Biochemist: One lysine on this target sits in a loop, surrounded by acidic side chains from the nanobody. The target is a COQ9 C-terminal domain-containing protein from Alphaproteobacteria, possibly just one domain of it.

Its sequence is: MKKKNNSLLYKKRLAILDLCKKIVVKNGWNQNTFKLIAYHSNLSINQINVLFPRGYEDLLKFALDQINFKLENNFKKNSLIRQPLHKRIRTILISKINLMEKNKFFYKKTFFHLFLPKNSRLFLKKLYESVDLMWFIAGDRSTDFNFYSKRMILSGIYVRVLLCYFNNDDFSKVEQVLDESLNAVSKIPKYKEKFEIFKQNIPNFFKIIKSF

The starting nanobody is: QVQLQESGGGLVQAGGSLTLSCAVSGLVPTVFLVGWFRQAPGKEREFVAAIDLWEGDTYYTDSVKGRFTISRDNAKNTVFLQMNSLKPEDTAVYYCAAATRLSLKRLTRESLYNYWGQGTQVTVSS

A model of the two together, with the target as the first chain:
Amino acid sequence: MKKKNNSLLYKKRLAILDLCKKIVVKNGWNQNTFKLIAYHSNLSINQINVLFPRGYEDLLKFALDQINFKLENNFKKNSLIRQPLHKRIRTILISKINLMEKNKFFYKKTFFHLFLPKNSRLFLKKLYESVDLMWFIAGDRSTDFNFYSKRMILSGIYVRVLLCYFNNDDFSKVEQVLDESLNAVSKIPKYKEKFEIFKQNIPNFFKIIKSF
Amino acid sequence: QVQLQESGGGLVQAGGSLTLSCAVSGLVPTVFLVGWFRQAPGKEREFVAAIDLWEGDTYYTDSVKGRFTISRDNAKNTVFLQMNSLKPEDTAVYYCAAATRLSLKRLTRESLYNYWGQGTQVTVSS
């Protein structure tokens, strides 16, 4: 891969992203986003389309990818290894939120755009990528049956933390939600037992419904 | 946890220059923001400058803007405060502080900062 050529393209994409952040804050994500970017950047629409061939969706994906890129670059492989796993996850999530802070309203508009039902496939893909990276940074080397359930659990925690962050100015509430969520995960064996009991009683529930 | 050690304080003539250093050790990847505060005798501790260790953005109180420069080494383990054109009113104990979270609204507030150094005296003679 030609490192210098990618660096120039990458810098052009970053410049467009910086301008995009102001435009999305004012106008949201829509079909006019690229037109407004062209207006303010001395680039033609065609030049922007070369940089982001699938339209503003490519630029939206690029914006989220920058958060993950910065997150990964800052955490060295072994930098968190001395901490318990829950503290490693806590640090990673707080750091990800910190990276959004300078452009909080832009990321709020971006994630709420992804929450729209029409964007559910893209949202789930970006959610999985983010969670997979967070486990990689945390250094979890588990290959047992918990591999997929860990990713589902962290996805739930991450979305809950994001919703708290975007709806609150008080960062201590974000930390509280995160800490409560991590504590709830420590009780998963207990919740798993309750779910198995519920599962065993499903036929009885249907018998009750049929008697009406 | 995170430990902070200031150095570089001392006595300097008005108009002179001094560089303070803050060595950051321990769980350094958890640190997002490093700031300098100062406390003159009989006064409340006040914000001086801060740097975002991840993206390099810098912040200054108005009274030091253009005279003080906050920076970081390539390893992100040491933060510097270059103080130029020093005035007698800059005389204070200077404290390095570190935060694990970033809040642009509370950046100048002591309560944002989780870890504190012991301070270094800066005395500017007239």

What holds them together?

Structural biologist: Every structure and every change in binding here is calculated, not measured. Numbering runs sequentially along each chain, without an antibody scheme. That lysine is target Lys102, salt-bridged to binder Asp52, Glu55 and Asp57 in CDR2. Binder Trp54 rests on a largely hydrophobic patch, CDR1 lies alongside, and CDR3 reaches from target Asn98 to Asp169 and Glu175.

Biochemist: What does Leu102Tyr/Ser103Asp do in CDR3? Binder Leu102 lies against target Asn98, Glu101 and Lys102, with a backbone hydrogen bond to Asn98, while Ser103 grazes Glu101.

Structural biologist: The pair is predicted to diminish binding. Tyrosine keeps the leucine's contacts, but the aspartate sits near target Glu101. Repulsion is plausible, though the two mutations can't be separated here.

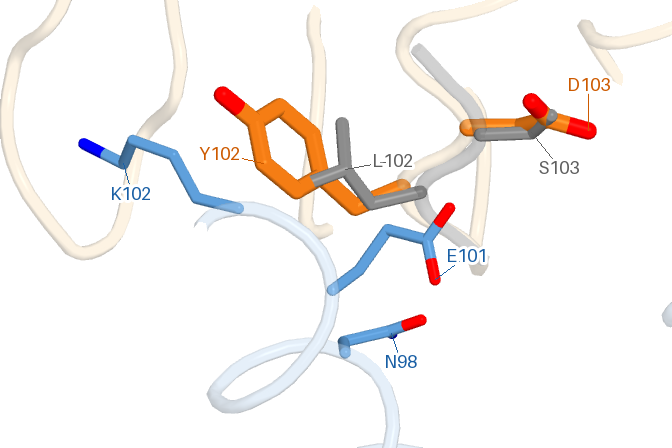
Leu102Tyr/Ser103Asp beside target Asn98, Glu101 and Lys102, with old side chains gray, new ones orange and target residues blue. Dashes in these pictures mark polar contacts in a single prediction; the text goes by what most predictions agree on, which may be fewer bonds.

Biochemist: And Thr100Ile? This CDR3 threonine hydrogen-bonds through its backbone to target Asn98.

Structural biologist: The modelled interaction gets weaker. The nanobody has no reliable placement, so I can't trace the cause to a contact.

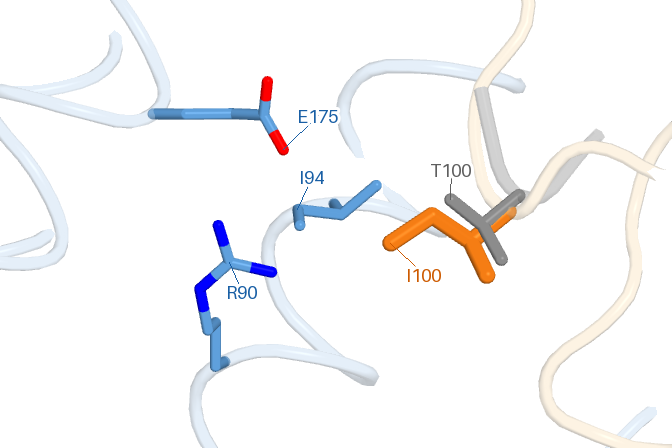
Thr100Ile with target Arg90, Ile94 and Glu175.

Biochemist: Binder Leu104, also in CDR3, leans on target Lys102. What about Leu104Phe?

Structural biologist: That is a large predicted loss, with no trustworthy docking arrangement. The rigid ring may fit poorly where leucine sits.

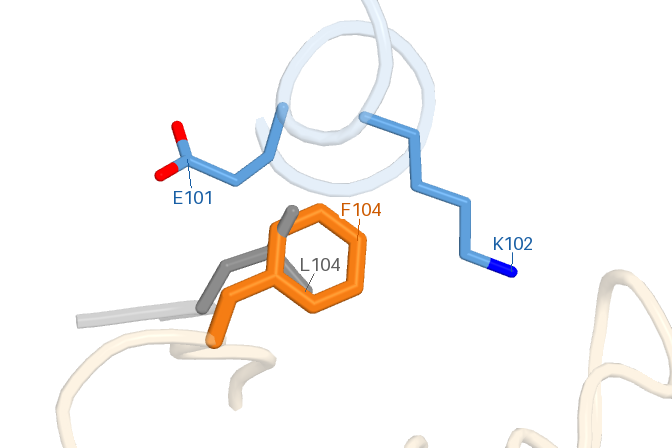
Leu104Phe near target Glu101 and Lys102.

Biochemist: Leu102Val/Leu104Met replaces both leucines that touch target Lys102, including the one against Asn98 and Glu101. How does it fare?

Structural biologist: Predicted binding drops sharply, and the complex becomes uncertain. Valine is shorter and methionine more flexible, so either could loosen the packing.

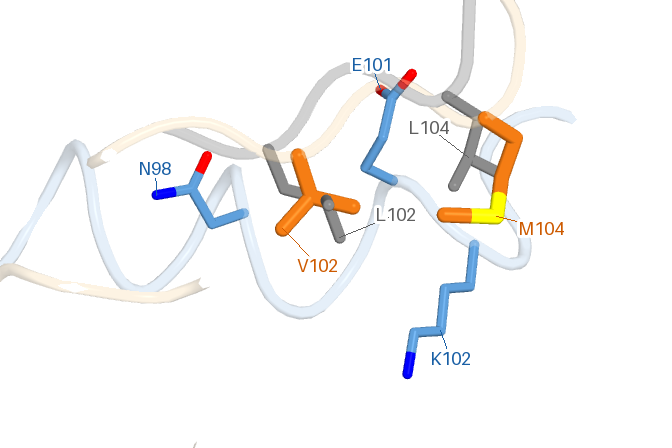
Leu102Val/Leu104Met with target Asn98, Glu101 and Lys102.

Biochemist: What happens with Tyr59Gln in CDR2, where the tyrosine only brushes target Lys102?

Structural biologist: The modelled interaction gets much weaker, with no dependable binding position. So faint a contact doesn't explain that. Perhaps the ring supports the nanobody's own loops.

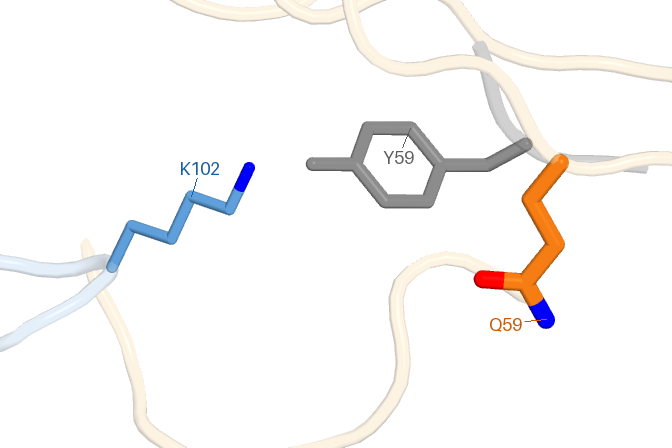
Tyr59Gln near target Lys102.

Biochemist: Thr100Val keeps the shape of the threonine whose backbone bonds to target Asn98, but removes its hydroxyl. What follows?

Structural biologist: A predicted loss, and the placement is again unclear. Since isoleucine also falls short, I suspect the hydroxyl helps organize CDR3.

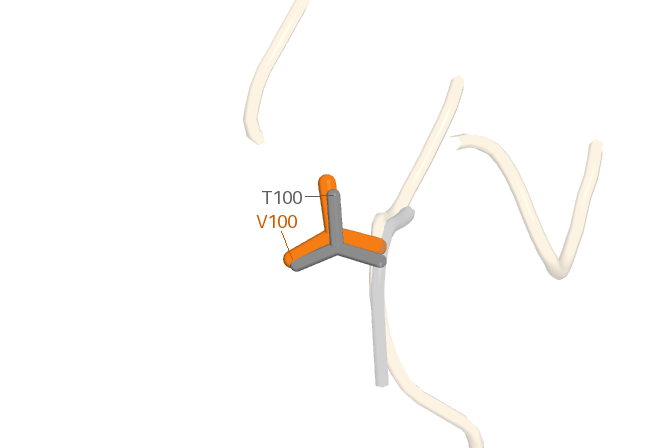
Thr100Val, with no target residue close enough to be drawn.

Biochemist: In CDR1, Pro29 rests on target Phe75. What does Pro29Leu do?

Structural biologist: It is predicted to diminish binding. Leucine touches target Ser79 instead, and binder Thr30 loses its contact with target Thr91. Proline's rigidity probably holds this loop against the surface.

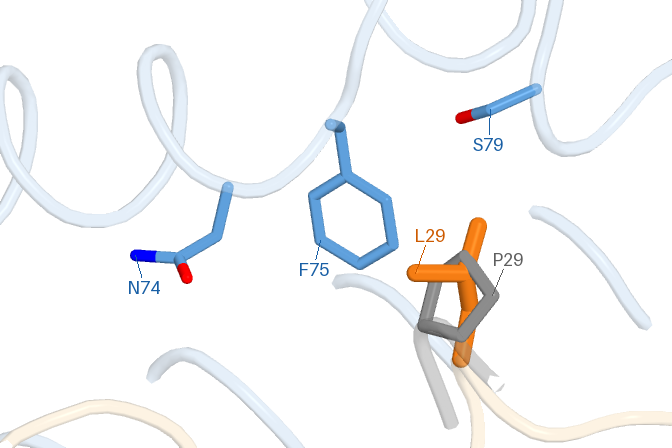
Pro29Leu with target Asn74, Phe75 and Ser79.

Biochemist: Arg106Glu reverses a charge in CDR3, where the arginine has only a glancing contact with target Phe171. What is the effect?

Structural biologist: A large predicted gain, and this design becomes the current lead. Binder Glu55 now meets target Leu99, and binder Leu104 meets target Glu101. Yet the new glutamate lies near target Asp170, a like charge, so its own contacts don't explain the result. The loops may settle better without the arginine.

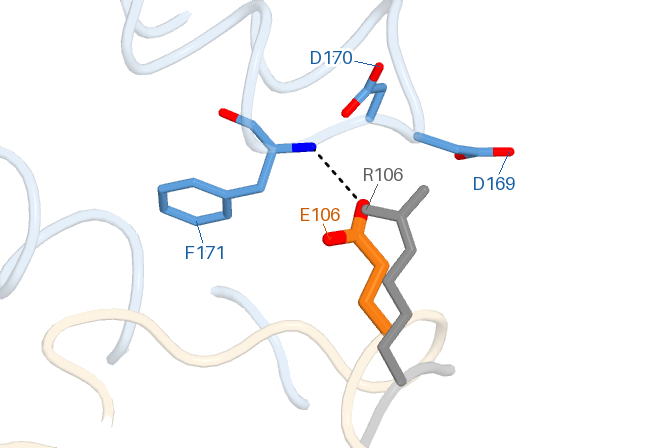
Arg106Glu beside target Asp169, Asp170 and Phe171.

Biochemist: With Glu106 in place, what about Thr100Ile? The threonine still makes its backbone bond to target Asn98.

Structural biologist: The modelled interaction is weaker than the current lead's. Isoleucine keeps that bond, which suggests the cost lies in the side chain, perhaps the missing hydroxyl.

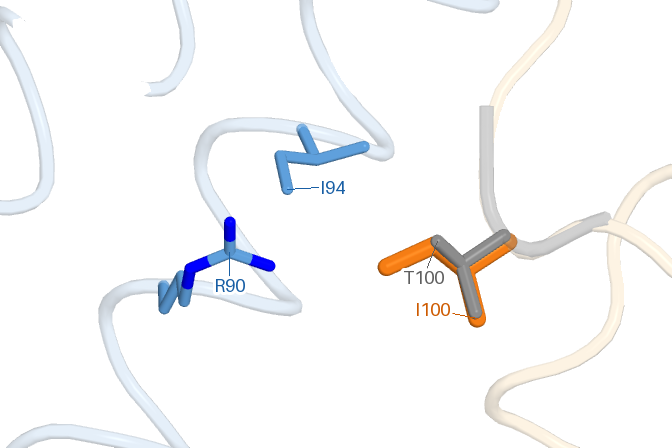
Thr100Ile with target Arg90 and Ile94.

Biochemist: And Leu102Tyr alone? In the current lead, the leucine contacts target Asn98 and Glu101 and has the backbone bond to Asn98.

Structural biologist: That gives a predicted loss. Tyrosine keeps those contacts and reaches target Lys102, but binder Asp57 stops packing on that lysine, and binder Arg101 loses its packing and salt bridge with target Glu175. In this setting the ring seems to displace its neighbors.

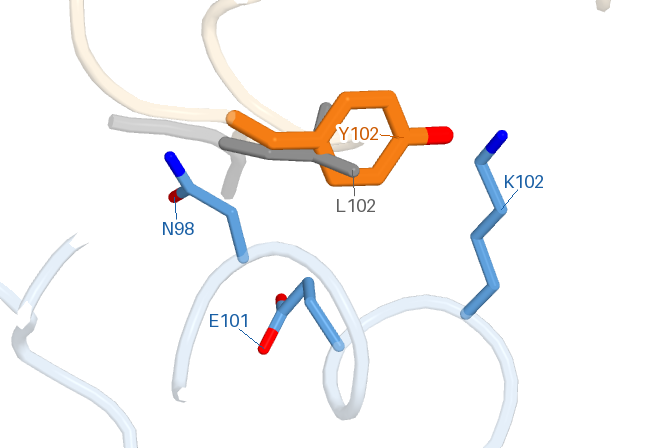
Leu102Tyr with target Asn98, Glu101 and Lys102.

Biochemist: Asp57Leu/Leu102Tyr combines that swap with replacing a CDR2 aspartate that touches and salt-bridges target Lys102. How does it compare?

Structural biologist: It is predicted to diminish binding greatly. Leu57 and Tyr102 both touch the lysine, but neither can pair with its charge. Binder Arg101 again loses target Glu175, and framework Lys76 loses a hydrogen bond to target Asn74. Tyrosine alone costs less, so removing the aspartate probably adds to the damage.

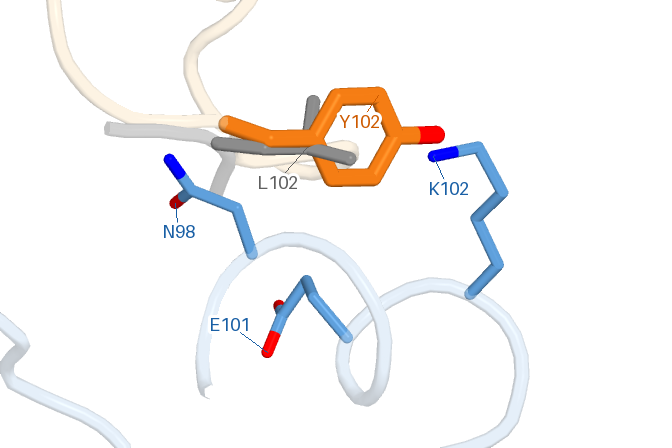
The Leu102Tyr mutation of this pair, with target Asn98, Glu101 and Lys102.

Biochemist: Binder Leu104 now lies against target Glu101 and hydrogen-bonds to it through the backbone. What does Leu104Arg give?

Structural biologist: A much weaker modelled interaction, with no settled placement. An opposite charge nearby is apparently not enough, and leucine's compact hydrophobic shape may matter more.

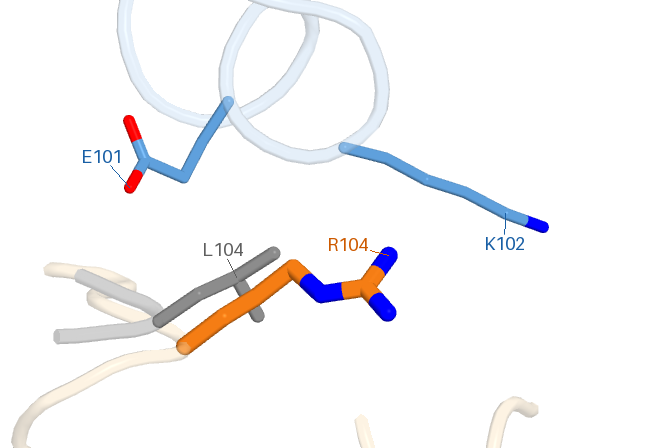
Leu104Arg near target Glu101 and Lys102.

Biochemist: What about Leu102Glu, at the leucine that bonds to target Asn98 and lies against it and Glu101?

Structural biologist: The predicted loss is large, and the binding geometry is unresolved. A carboxylate could repel target Glu101 while giving up leucine's nonpolar surface.

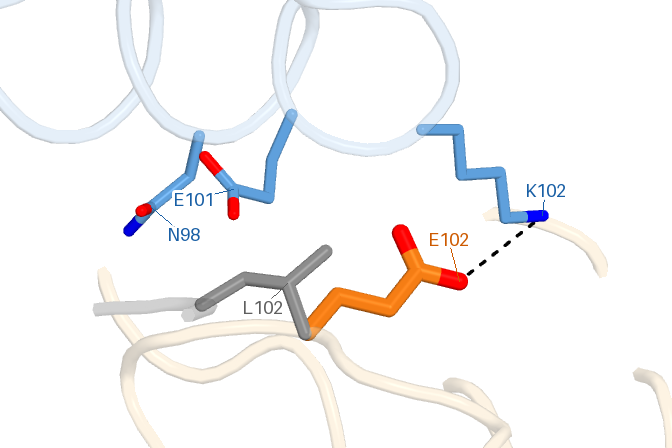
Leu102Glu with target Asn98, Glu101 and Lys102.

Biochemist: Take Asp52Asn/Asn114Asp. Binder Asp52 salt-bridges target Lys102, while Asn114 in CDR3 has no lasting target contact. What happens?

Structural biologist: The pair is predicted to boost binding, so it joins Glu106 in the current lead. Neither new residue touches the target consistently, and binder Glu55 stops packing on target Lys70. These contacts don't account for the gain. Less crowding of negative charge in CDR2 might help, but neither mutation is seen alone.

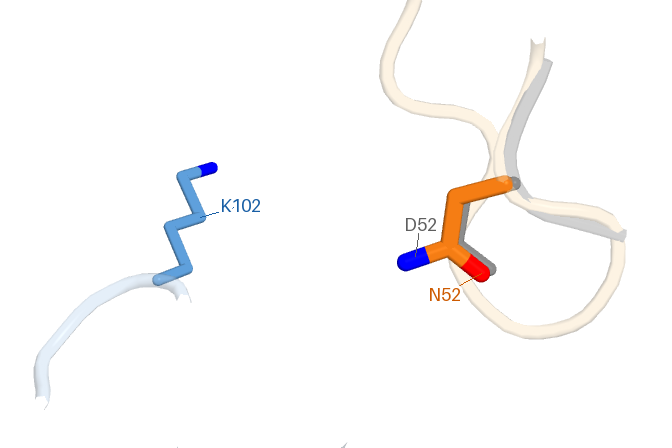
The Asp52Asn mutation of this pair, near target Lys102.

Biochemist: How about Leu102Phe/Glu106Leu? The leucine has its usual contacts with target Asn98 and Glu101. The glutamate, still near target Asp170, hydrogen-bonds to the backbone of Phe171.

Structural biologist: Predicted binding is essentially unchanged, and the current lead stays. Phenylalanine preserves the leucine's contacts, while Leu106 makes no persistent contact. Losing a hydrogen bond and a repulsion together might balance out, or the two mutations might offset each other.

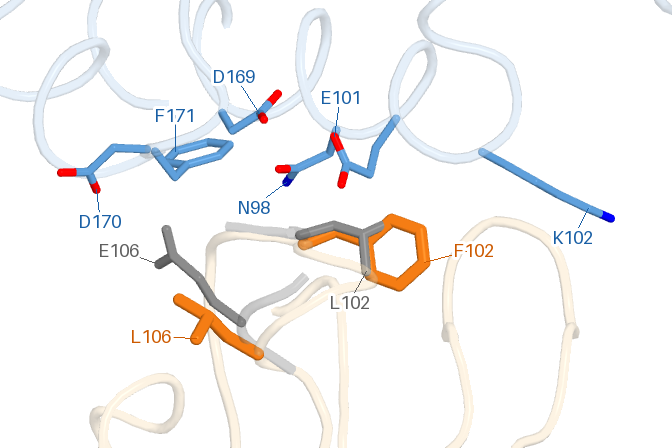
Leu102Phe/Glu106Leu with target Asn98, Glu101, Lys102, Asp169, Asp170 and Phe171.

Biochemist: What does Leu102Tyr do alongside Asn52 and Asp114, with the leucine still against target Asn98 and Glu101?

Structural biologist: Here the modelled interaction gets stronger, and Tyr102 enters the current lead. It retains the packing and backbone bond and adds target Lys102, this time without costing binder Asp57 or Arg101 their contacts. The same mutation is a predicted loss before Asp52Asn/Asn114Asp, so that pair may let the ring fit.

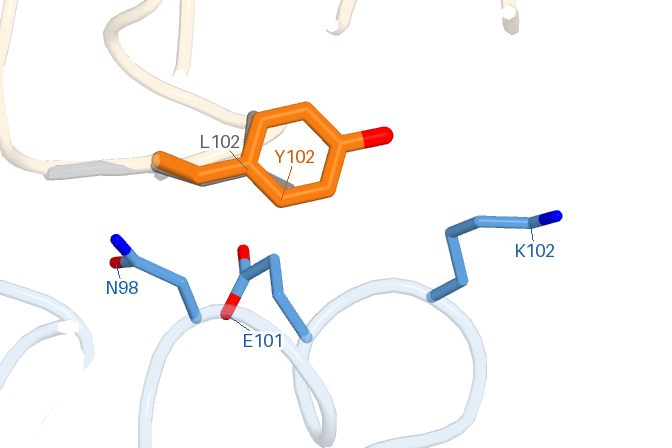
Leu102Tyr beside target Asn98, Glu101 and Lys102.

Biochemist: Binder Arg101 in CDR3 lies against target Phe171 and Glu175 and salt-bridges the glutamate. What about Arg101Lys?

Structural biologist: There is no appreciable predicted change, so the current lead keeps arginine. Lysine makes the same contacts, suggesting that either long, positive side chain serves.

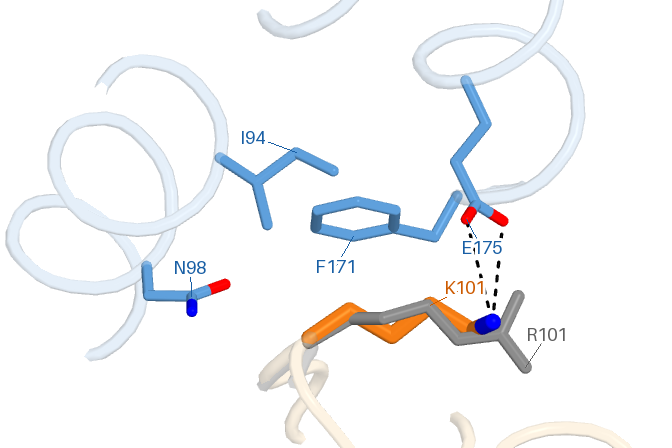
Arg101Lys with target Ile94, Asn98, Phe171 and Glu175.

Biochemist: And Leu104Phe in this design, where the leucine has both packing and a backbone bond to target Glu101?

Structural biologist: Predicted binding falls steeply. Phenylalanine only skims that glutamate, and the bond disappears. Binder Asp57 stops packing on target Lys102, binder Arg101 stops packing on target Glu175, and binder Glu106 is no longer near target Asp170. The ring probably pushes CDR3 out of position.

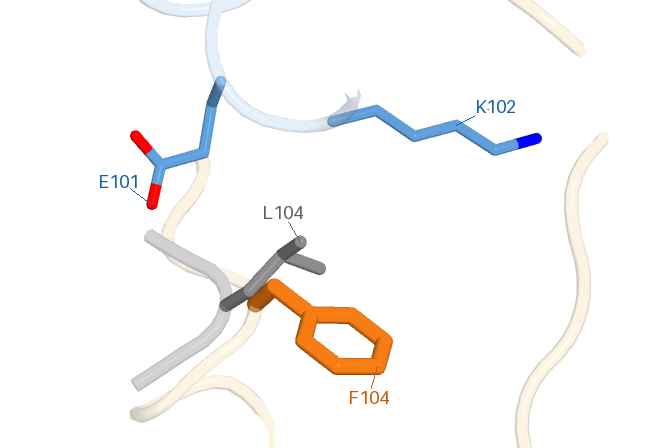
Leu104Phe beside target Glu101 and Lys102.

Biochemist: Which design comes out best overall?

Structural biologist: The one carrying Asp52Asn/Leu102Tyr/Arg106Glu/Asn114Asp. It shows a large predicted gain over the start, with a confidently modelled interface.

Its sequence is: QVQLQESGGGLVQAGGSLTLSCAVSGLVPTVFLVGWFRQAPGKEREFVAAINLWEGDTYYTDSVKGRFTISRDNAKNTVFLQMNSLKPEDTAVYYCAAATRYSLKELTRESLYDYWGQGTQVTVSS

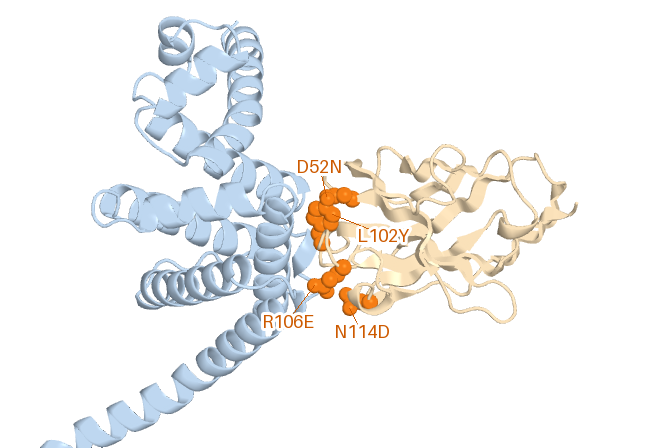
The whole final complex, with the target pale blue, the binder pale orange and side chains that differ from the start as orange spheres.

Biochemist: So what does this target want from a binder?

Structural biologist: The predictions favor keeping hydrophobic cover on its helical face. Binder Trp54 covers target Leu71, Asn74, Phe75, Ser95 and Leu99, and binder Phe32 covers target Asn98 and Leu99, though neither is varied here. Binder Pro29 suits target Phe75.

Charges pair up around that patch: binder Asp57 with target Lys102, binder Glu55 with target Lys70, binder Lys105 with target Asp169, and arginine or lysine at binder position 101 with target Glu175.

In CDR3, the backbones of Thr100 and residue 102 bond to target Asn98, and Leu104 holds target Glu101. The predictions prefer tyrosine at binder position 102 only with Asn52 and Asp114 present, and glutamate over arginine at 106. They argue against glutamate at 102, phenylalanine or arginine at 104, valine or isoleucine at 100, leucine at 29 and glutamine at 59, and probably against giving up the charge of Asp57.